Scientist: This site on a putative phosphatase from Owenweeksia hongkongensis mixes exposed hydrophobic side chains with charged and polar ones. How does a 64-residue helical minibinder cover the former while satisfying the latter?

The target is: MDIKLAVLDMAGTTVRDNKEVENCFAESLVQAGLQISEERILAVQGWSKYFVFETLWAEVIGKDHPDYRKRVDENYALFKQILENHYKKHPAQPQPFAEETFQWLREKGVKIALTTGFYREITDVILAQLGWNKGLDDNHLANGQGIINCSLCSDDVENGRPAPDMIFLAMKKLGINDVKQVLKIGDTPSDLEAGKAAGAGVNLGILNGTHTKAQLQAIENTDLIEDLRGIKNYINNEVIV

The starting binder is: NDPDDFREFLRAVGEKQIRYRLEEIRRLAREGDGPENRAKIARIARLLIAALRYLSENYGIFDL

Predicted starting complex, target first:
Amino acid sequence: MDIKLAVLDMAGTTVRDNKEVENCFAESLVQAGLQISEERILAVQGWSKYFVFETLWAEVIGKDHPDYRKRVDENYALFKQILENHYKKHPAQPQPFAEETFQWLREKGVKIALTTGFYREITDVILAQLGWNKGLDDNHLANGQGIINCSLCSDDVENGRPAPDMIFLAMKKLGINDVKQVLKIGDTPSDLEAGKAAGAGVNLGILNGTHTKAQLQAIENTDLIEDLRGIKNYINNEVIV
Amino acid sequence: NDPDDFREFLRAVGEKQIRYRLEEIRRLAREGDGPENRAKIARIARLLIAALRYLSENYGIFDL
Repeated sequence: MDIKLAVLDMAGTTVRDNKEVENCFAESLVQAGLQISEERILAVQGWSKYFVFETLWAEVIGKDHPDYRKRVDENYALFKQILENHYKKHPAQPQPFAEETFQWLREKGVKIALTTGFYREITDVILAQLGWNKGLDDNHLANGQGIINCSLCSDDVENGRPAPDMIFLAMKKLGINDVKQVLKIGDTPSDLEAGKAAGAGVNLGILNGTHTKAQLQAIENTDLIEDLRGIKNYINNEVIV
Repeated sequence: NDPDDFREFLRAVGEKQIRYRLEEIRRLAREGDGPENRAKIARIARLLIAALRYLSENYGIFDL
């Protein structure tokens, strides 16, 4: 497969996920005076946290309550503050083989887009902590030698995962106009759905993230790989033939 | 961030996917008609339909 663009998710795929988002989310609910069960937290895992807050506050006070939007927005702002303070004290760490994989992709002439469901401010903190923002301009796009070629977050699109919009935006920003040349990888069902919806040439699930093989197998995919080293099996940019 | 520019980009992407997927199907059909080739063709058709439906419903491209 002649791949020219790799679109990689962050948390659970390229960045270690020790439940930072889930724990910060739970803490924000407690501080706001809401209690939710572990079972309900699991049910909304991977969803937009803003949408989760909308849902929970609608259940508690109703959408027609005059303070509804205010309470949703305040709870989300609290969550963001808790999450940002968390990463300040506990810097992000790469997933196994992430940095070696970036180097290998660059050596093969494959452009790298990192995508995330996070908002821009925390995404920039995480990238800086990992040194992955090296070479990115103020539009989060490399204009030369960089660790990655672009960074996209939920703020950049109308429709996040499972919609394909971040994949399409990465293609546009990096000058790739053929989905056959795109490899998508993530650790959640919504990542696989996004790759499927885009028609990506290679659509991979990774098993060392946050979801089980059975959960990922339910979604159309090219393969499920044990870790990022498996990407090499799907990229052949050497001139052999 | 021009919405019309992005929509035009997506139209071009979709047109390329249509050609690429149809050529893939044509090649497989010429190679044989066994159950493995039929399953590959069906998979490719489902992927193409899903991609085009999304573009039609959300960007008004191809009017499906």

Colleague: Every structure and outcome here is a prediction, with no measured affinity behind it. The starting binder, our first running best, lays two helices across the target's F168 and its neighbours. Residues numbered above 64 always belong to the target here, and the others to the binder.

Scientist: K16, in the first helix, hydrogen-bonds to N177 and rests against it and D178. Does K16I undermine what the running best does well?

Colleague: Yes, severely, in the prediction. Isoleucine touches both residues but cannot make the hydrogen bond, which probably accounts for the loss.

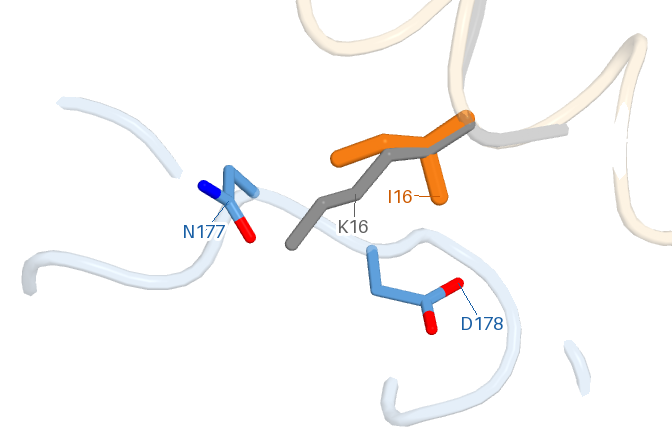
K16I beside target N177 and D178, with the old side chain gray, the new one orange and target residues blue. In every panel, a dashed line is a polar contact in that particular model; the text goes by what most predictions agree on, which may be fewer bonds.

Scientist: K16 bonds to N177, Y20 leans on K180, R21 bonds to the G199 backbone, and A51 in the second helix grazes A197. How's binding affected by K16H+Y20D+R21Y+A51F?

Colleague: Very negatively, as modelled. H16 bonds to D178 instead, Y21 loses the backbone bond, and D20 sits near the like-charged D178. F51 reaches F168, but L55 leaves it. Repulsion and lost bonds may both contribute.

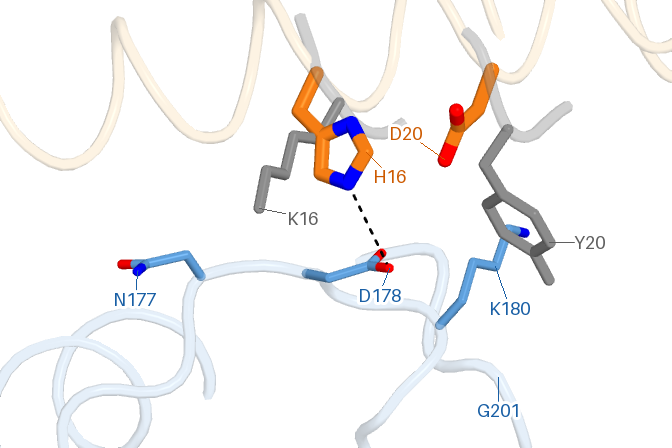
K16H and Y20D near target N177, D178 and K180.

Scientist: Y20 touches K180. On the second helix, L47 touches K196, Y54 bonds to N159 and D165, and N58 brushes N159. Does the Y20F+L47R+Y54K+N58D variant hold on more tightly?

Colleague: Seemingly not; its predicted grip loosens greatly, and no reliable arrangement emerges. Losing the tyrosine's bonds at 54 is one possible cause.

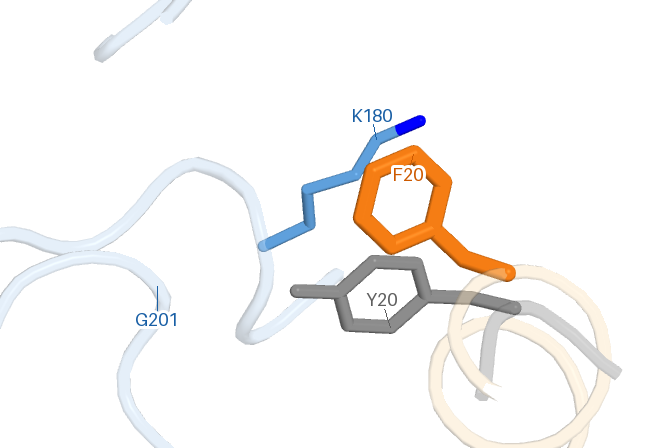
Y20F laid onto the earlier pose, near target K180 and G201.

Scientist: L55, in the second helix, sits against F168. Does L55F undermine the running best?

Colleague: Yes, predicted binding weakens. F55 still meets F168 and Y20 gains a bond to D178, but F9 and V13 leave N177 and K16 loses its bond there. The larger ring may disturb how the first helix sits.

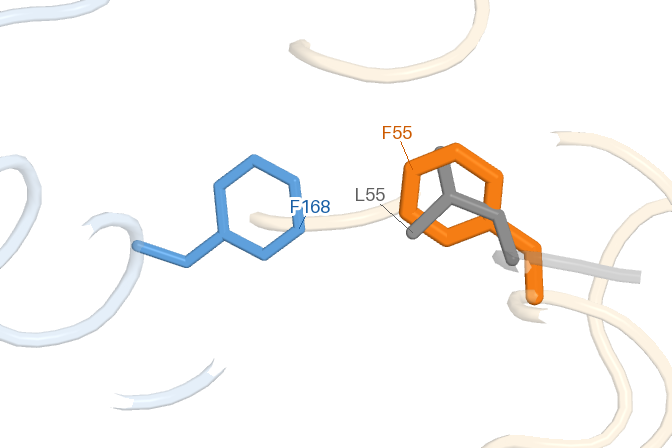
L55F beside target F168.

Scientist: L10, in the first helix, also touches F168, while L47 meets K196, Y54 bonds to N159 and D165, and N58 skims N159. How's binding affected by L10Y+L47I+Y54H+N58D?

Colleague: It is predicted to suffer badly. The binder's placement becomes uncertain, so contacts cannot tell us which substitution is responsible.

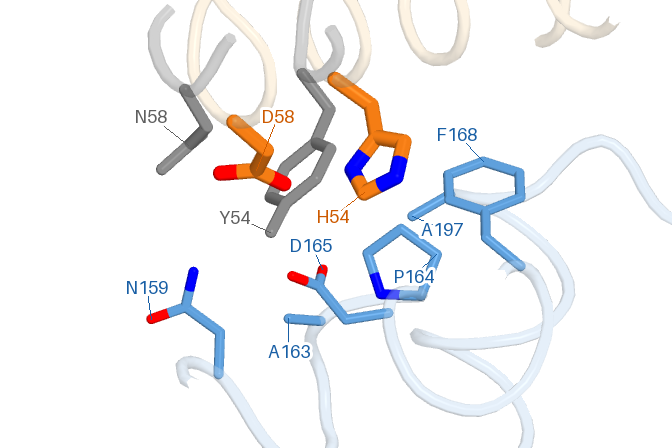
Y54H and N58D laid onto the earlier pose, near target N159, P164 and D165.

Scientist: F9 nestles among M171, K172, I176 and N177, L10 and L55 flank F168, and L47 meets K196. Does F9Y+L10I+L47A+L55H hold on more tightly?

Colleague: Seemingly not; the computed grip is far looser, with no dependable pose. Adding polar groups and reshaping the hydrophobic face together plausibly spoils the fit.

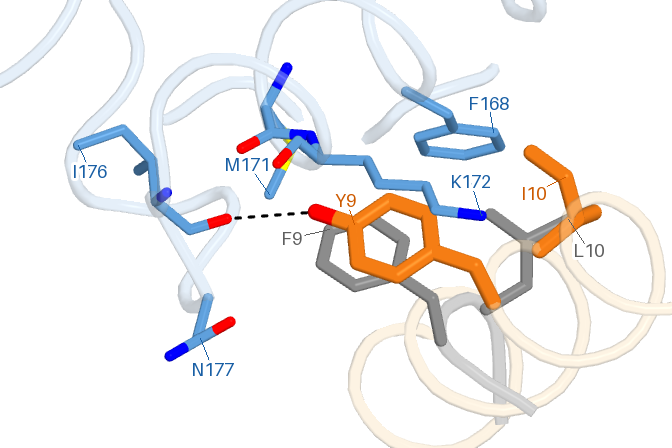
F9Y and L10I near target F168, M171, K172, I176 and N177.

Scientist: Does L10W alone, replacing that leucine against F168, undermine the running best?

Colleague: Yes, heavily, by prediction. No convincing complex forms, perhaps because tryptophan is too bulky for the space beside F168.

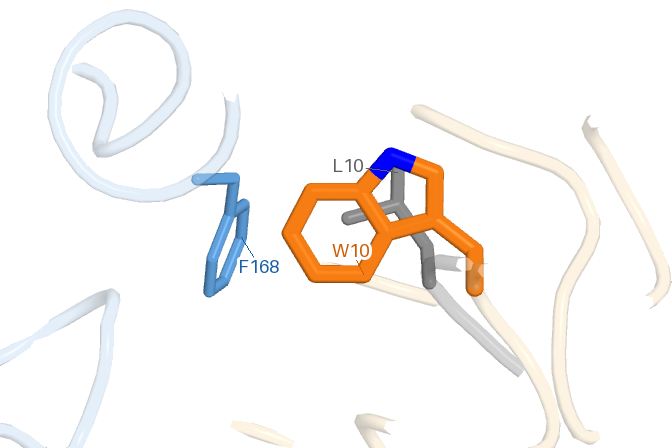
L10W laid onto the earlier pose, beside target F168.

Scientist: And how's binding affected by L55P, at the other leucine touching F168?

Colleague: Expected binding drops sharply, and the pose is unresolved. Proline lacks a backbone amide hydrogen, so it probably distorts the helix as well as removing the leucine's contact.

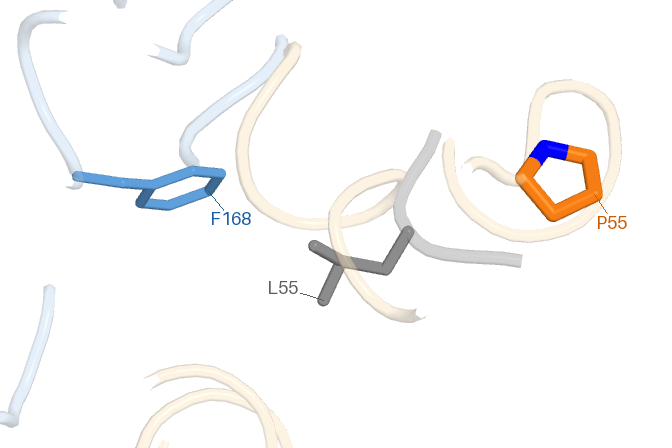
L55P laid onto the earlier pose, beside target F168.

Scientist: L47 lies against K196. Does the L47R variant hold on more tightly?

Colleague: Seemingly not; its modelled grip loosens greatly. R47 forms a salt bridge with E220, but leaves K196, while R21 loses its G199 bond and L55 its F168 contact. The new charge pair apparently comes at the expense of the wider fit.

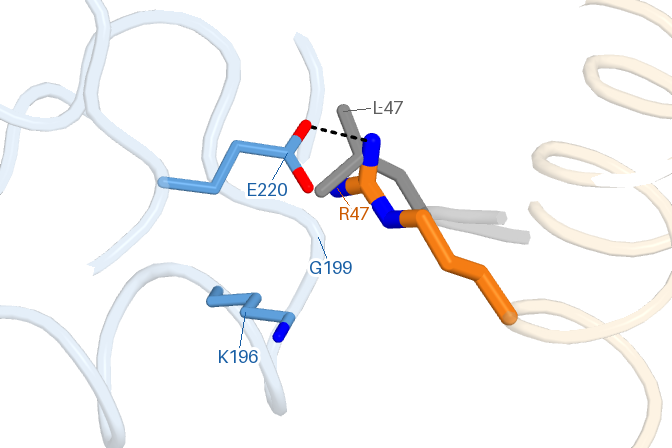
L47R near target K196, G199 and E220.

Scientist: Does L47M, at that same contact with K196, undermine the running best?

Colleague: No, it keeps pace in the prediction. Methionine also lies against K196, likely serving as a similar nonpolar surface for the lysine's carbon chain. L47 stays.

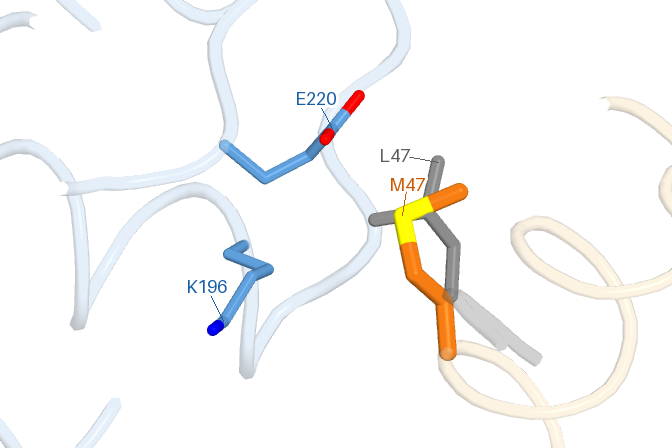
L47M near target K196 and E220.

Scientist: F6 covers F168, L169 and K172, R46 has no lasting partner, Y54 bonds to N159 and D165, and L55 meets F168. How's binding affected by F6G+R46K+Y54W+L55E?

Colleague: Very negatively, as computed, with no trustworthy placement. Removing the ring at 6 and putting a charge beside F168 could both erode hydrophobic packing, though neither is tested alone.

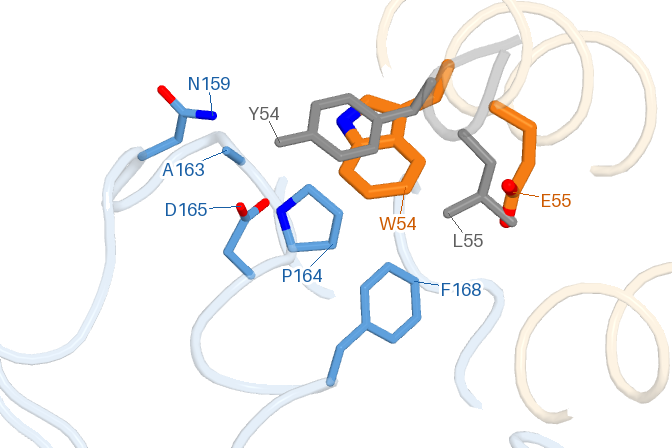
Y54W and L55E laid onto the earlier pose, near target N159, D165 and F168.

Scientist: F9 sits by M171, L47 by K196, A51 lightly by A197, and Y54 over A163, P164 and D165. Does F9L+L47E+A51I+Y54D hold on more tightly?

Colleague: Seemingly not; predicted binding is much weaker and the binder finds no clear seat. Two aromatic rings disappear, and D54 might repel D165.

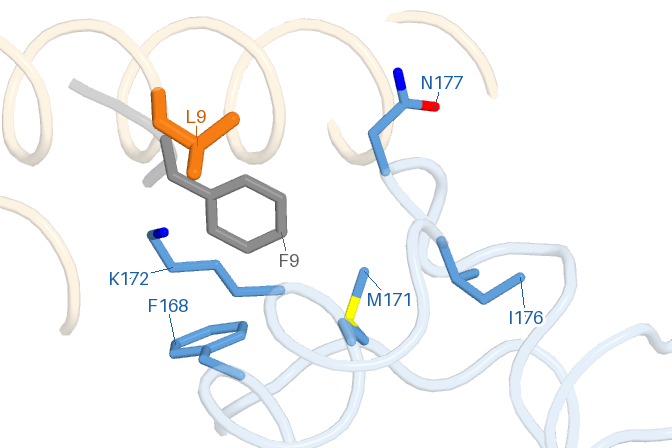
F9L laid onto the earlier pose, near target M171, K172, I176 and N177.

Scientist: A51 only grazes A197. Does A51S undermine the running best?

Colleague: Yes, the predicted loss is large. Serine bonds to the A198 backbone, but the binder shifts and Y20 leaves K180. Satisfying the hydroxyl may favor a poorer overall position.

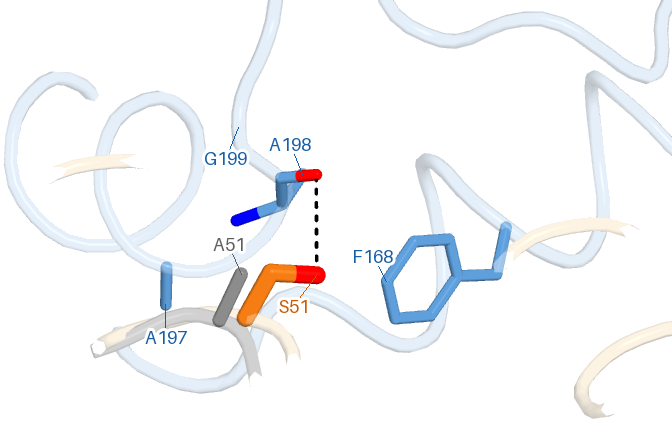
A51S near target F168, A197, A198 and G199.

Scientist: D5 forms a salt bridge with K172, F6 and L10 touch F168, and Y54 bonds to N159 and D165. How's binding affected by D5L+F6Y+L10K+Y54H?

Colleague: It falls steeply in the prediction, leaving no credible pose. Burying lysine beside F168 could be costly, but the other substitutions may share the blame.

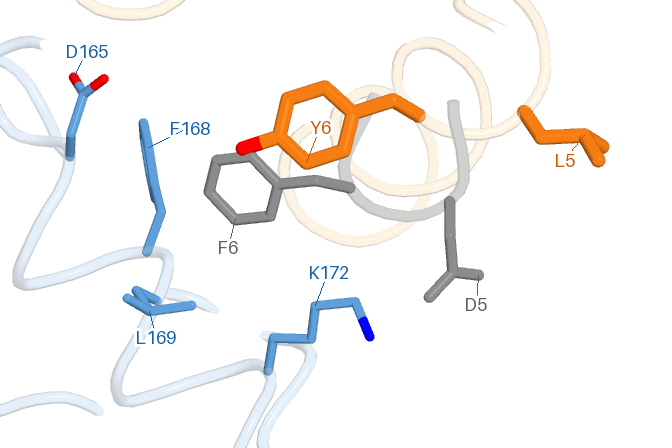
F6Y and D5L laid onto the earlier pose, near target F168, L169 and K172.

Scientist: A12, in the first helix, makes no consistent target contact. Does the A12E variant hold on more tightly?

Colleague: Seemingly yes; predicted binding improves. E12 rests against N177 and hydrogen-bonds to it. The longer side chain probably helps by reaching the amide with an acceptor while existing contacts remain. This becomes the running best.

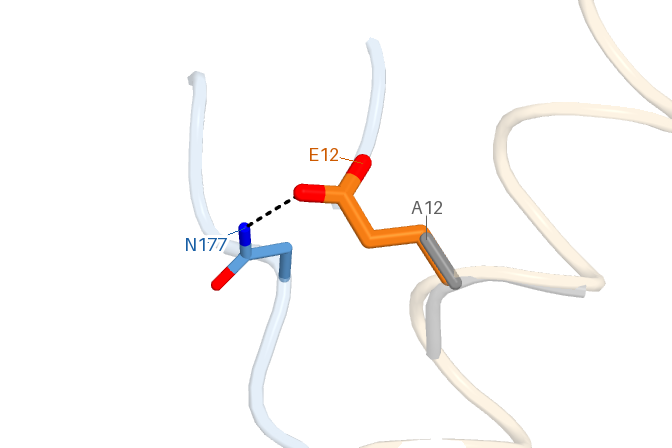
A12E beside target N177.

Scientist: With E12 in place, P3 has no regular partner, Y20 touches K180, L47 touches K196, and A51 brushes A197. Does P3R+Y20H+L47N+A51L undermine the running best?

Colleague: No, it is predicted to build on it. R3 forms a salt bridge with E158, N47 bonds to E220, and L51 settles against F168. H20 only skims D178 and K180, and D5 loses its bridge to K172. The added packing and polar contacts seem to outweigh the losses, though no single substitution can take the credit. All four carry forward.

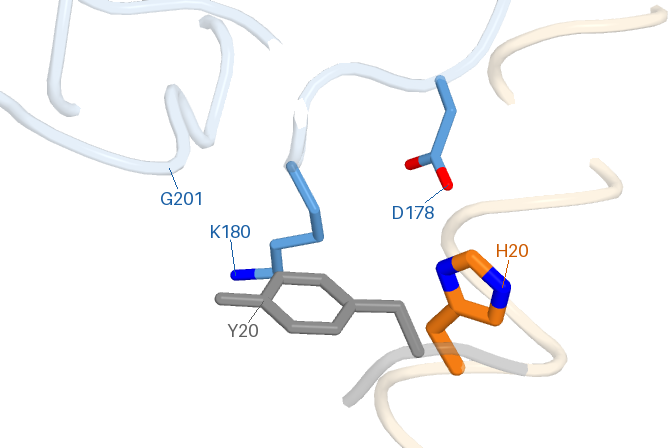
Y20H near target D178, K180 and G201.

Scientist: R21 now has only a glancing contact with G199. How's binding affected by R21Q?

Colleague: It isn't, really, as modelled. Q21 brushes K180 and H20 gains contact there, while Q17 loses its contact with V179 and its bond to the A198 backbone. These changes may cancel out, and R21 stays.

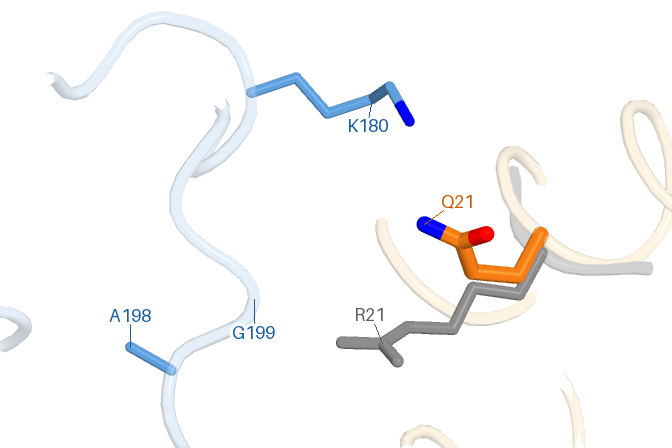
R21Q near target K180, A198 and G199.

Scientist: Which design comes out best overall?

Colleague: The predictions favor the starting binder with P3R+A12E+Y20H+L47N+A51L: NDRDDFREFLREVGEKQIRHRLEEIRRLAREGDGPENRAKIARIARNLIALLRYLSENYGIFDL

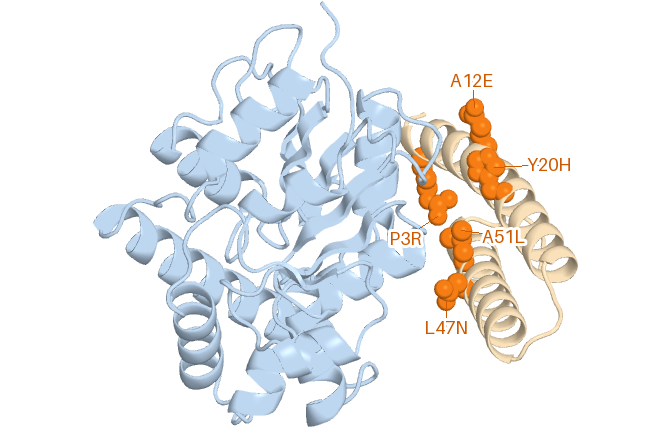
The final complex, with the target pale blue, the binder pale orange and side chains that differ from the start as orange spheres.

Scientist: So what does this target want from a binder?

Colleague: The predictions favor a closely fitted hydrophobic centre. The binder's F6, L10, V13 and L51 surround the target's F168, while F9 covers M171 and K172. Leucine remains the preferred residue at 55, although it has no clear target contact in the final design.

Around that centre, they favor polar side chains that reach specific partners: lysine at 16 and glutamate at 12 near N177, Q17 at the A198 backbone, and Y54, N58 and Y59 along N159 and D165. E12 is the only substitution shown to help alone, though its bond is not evident in the final complex. Arginine at 3 for E158 and asparagine at 47 for E220 are supported only as part of a group.

They disfavor larger rings at 10 or 55, proline at 55, isoleucine at 16, serine at 51 and arginine at 47. Every variant replacing Y54, F6 or F9 also fares badly, though always alongside other substitutions. A new hydrogen bond or salt bridge appears worthwhile only when the surrounding fit survives.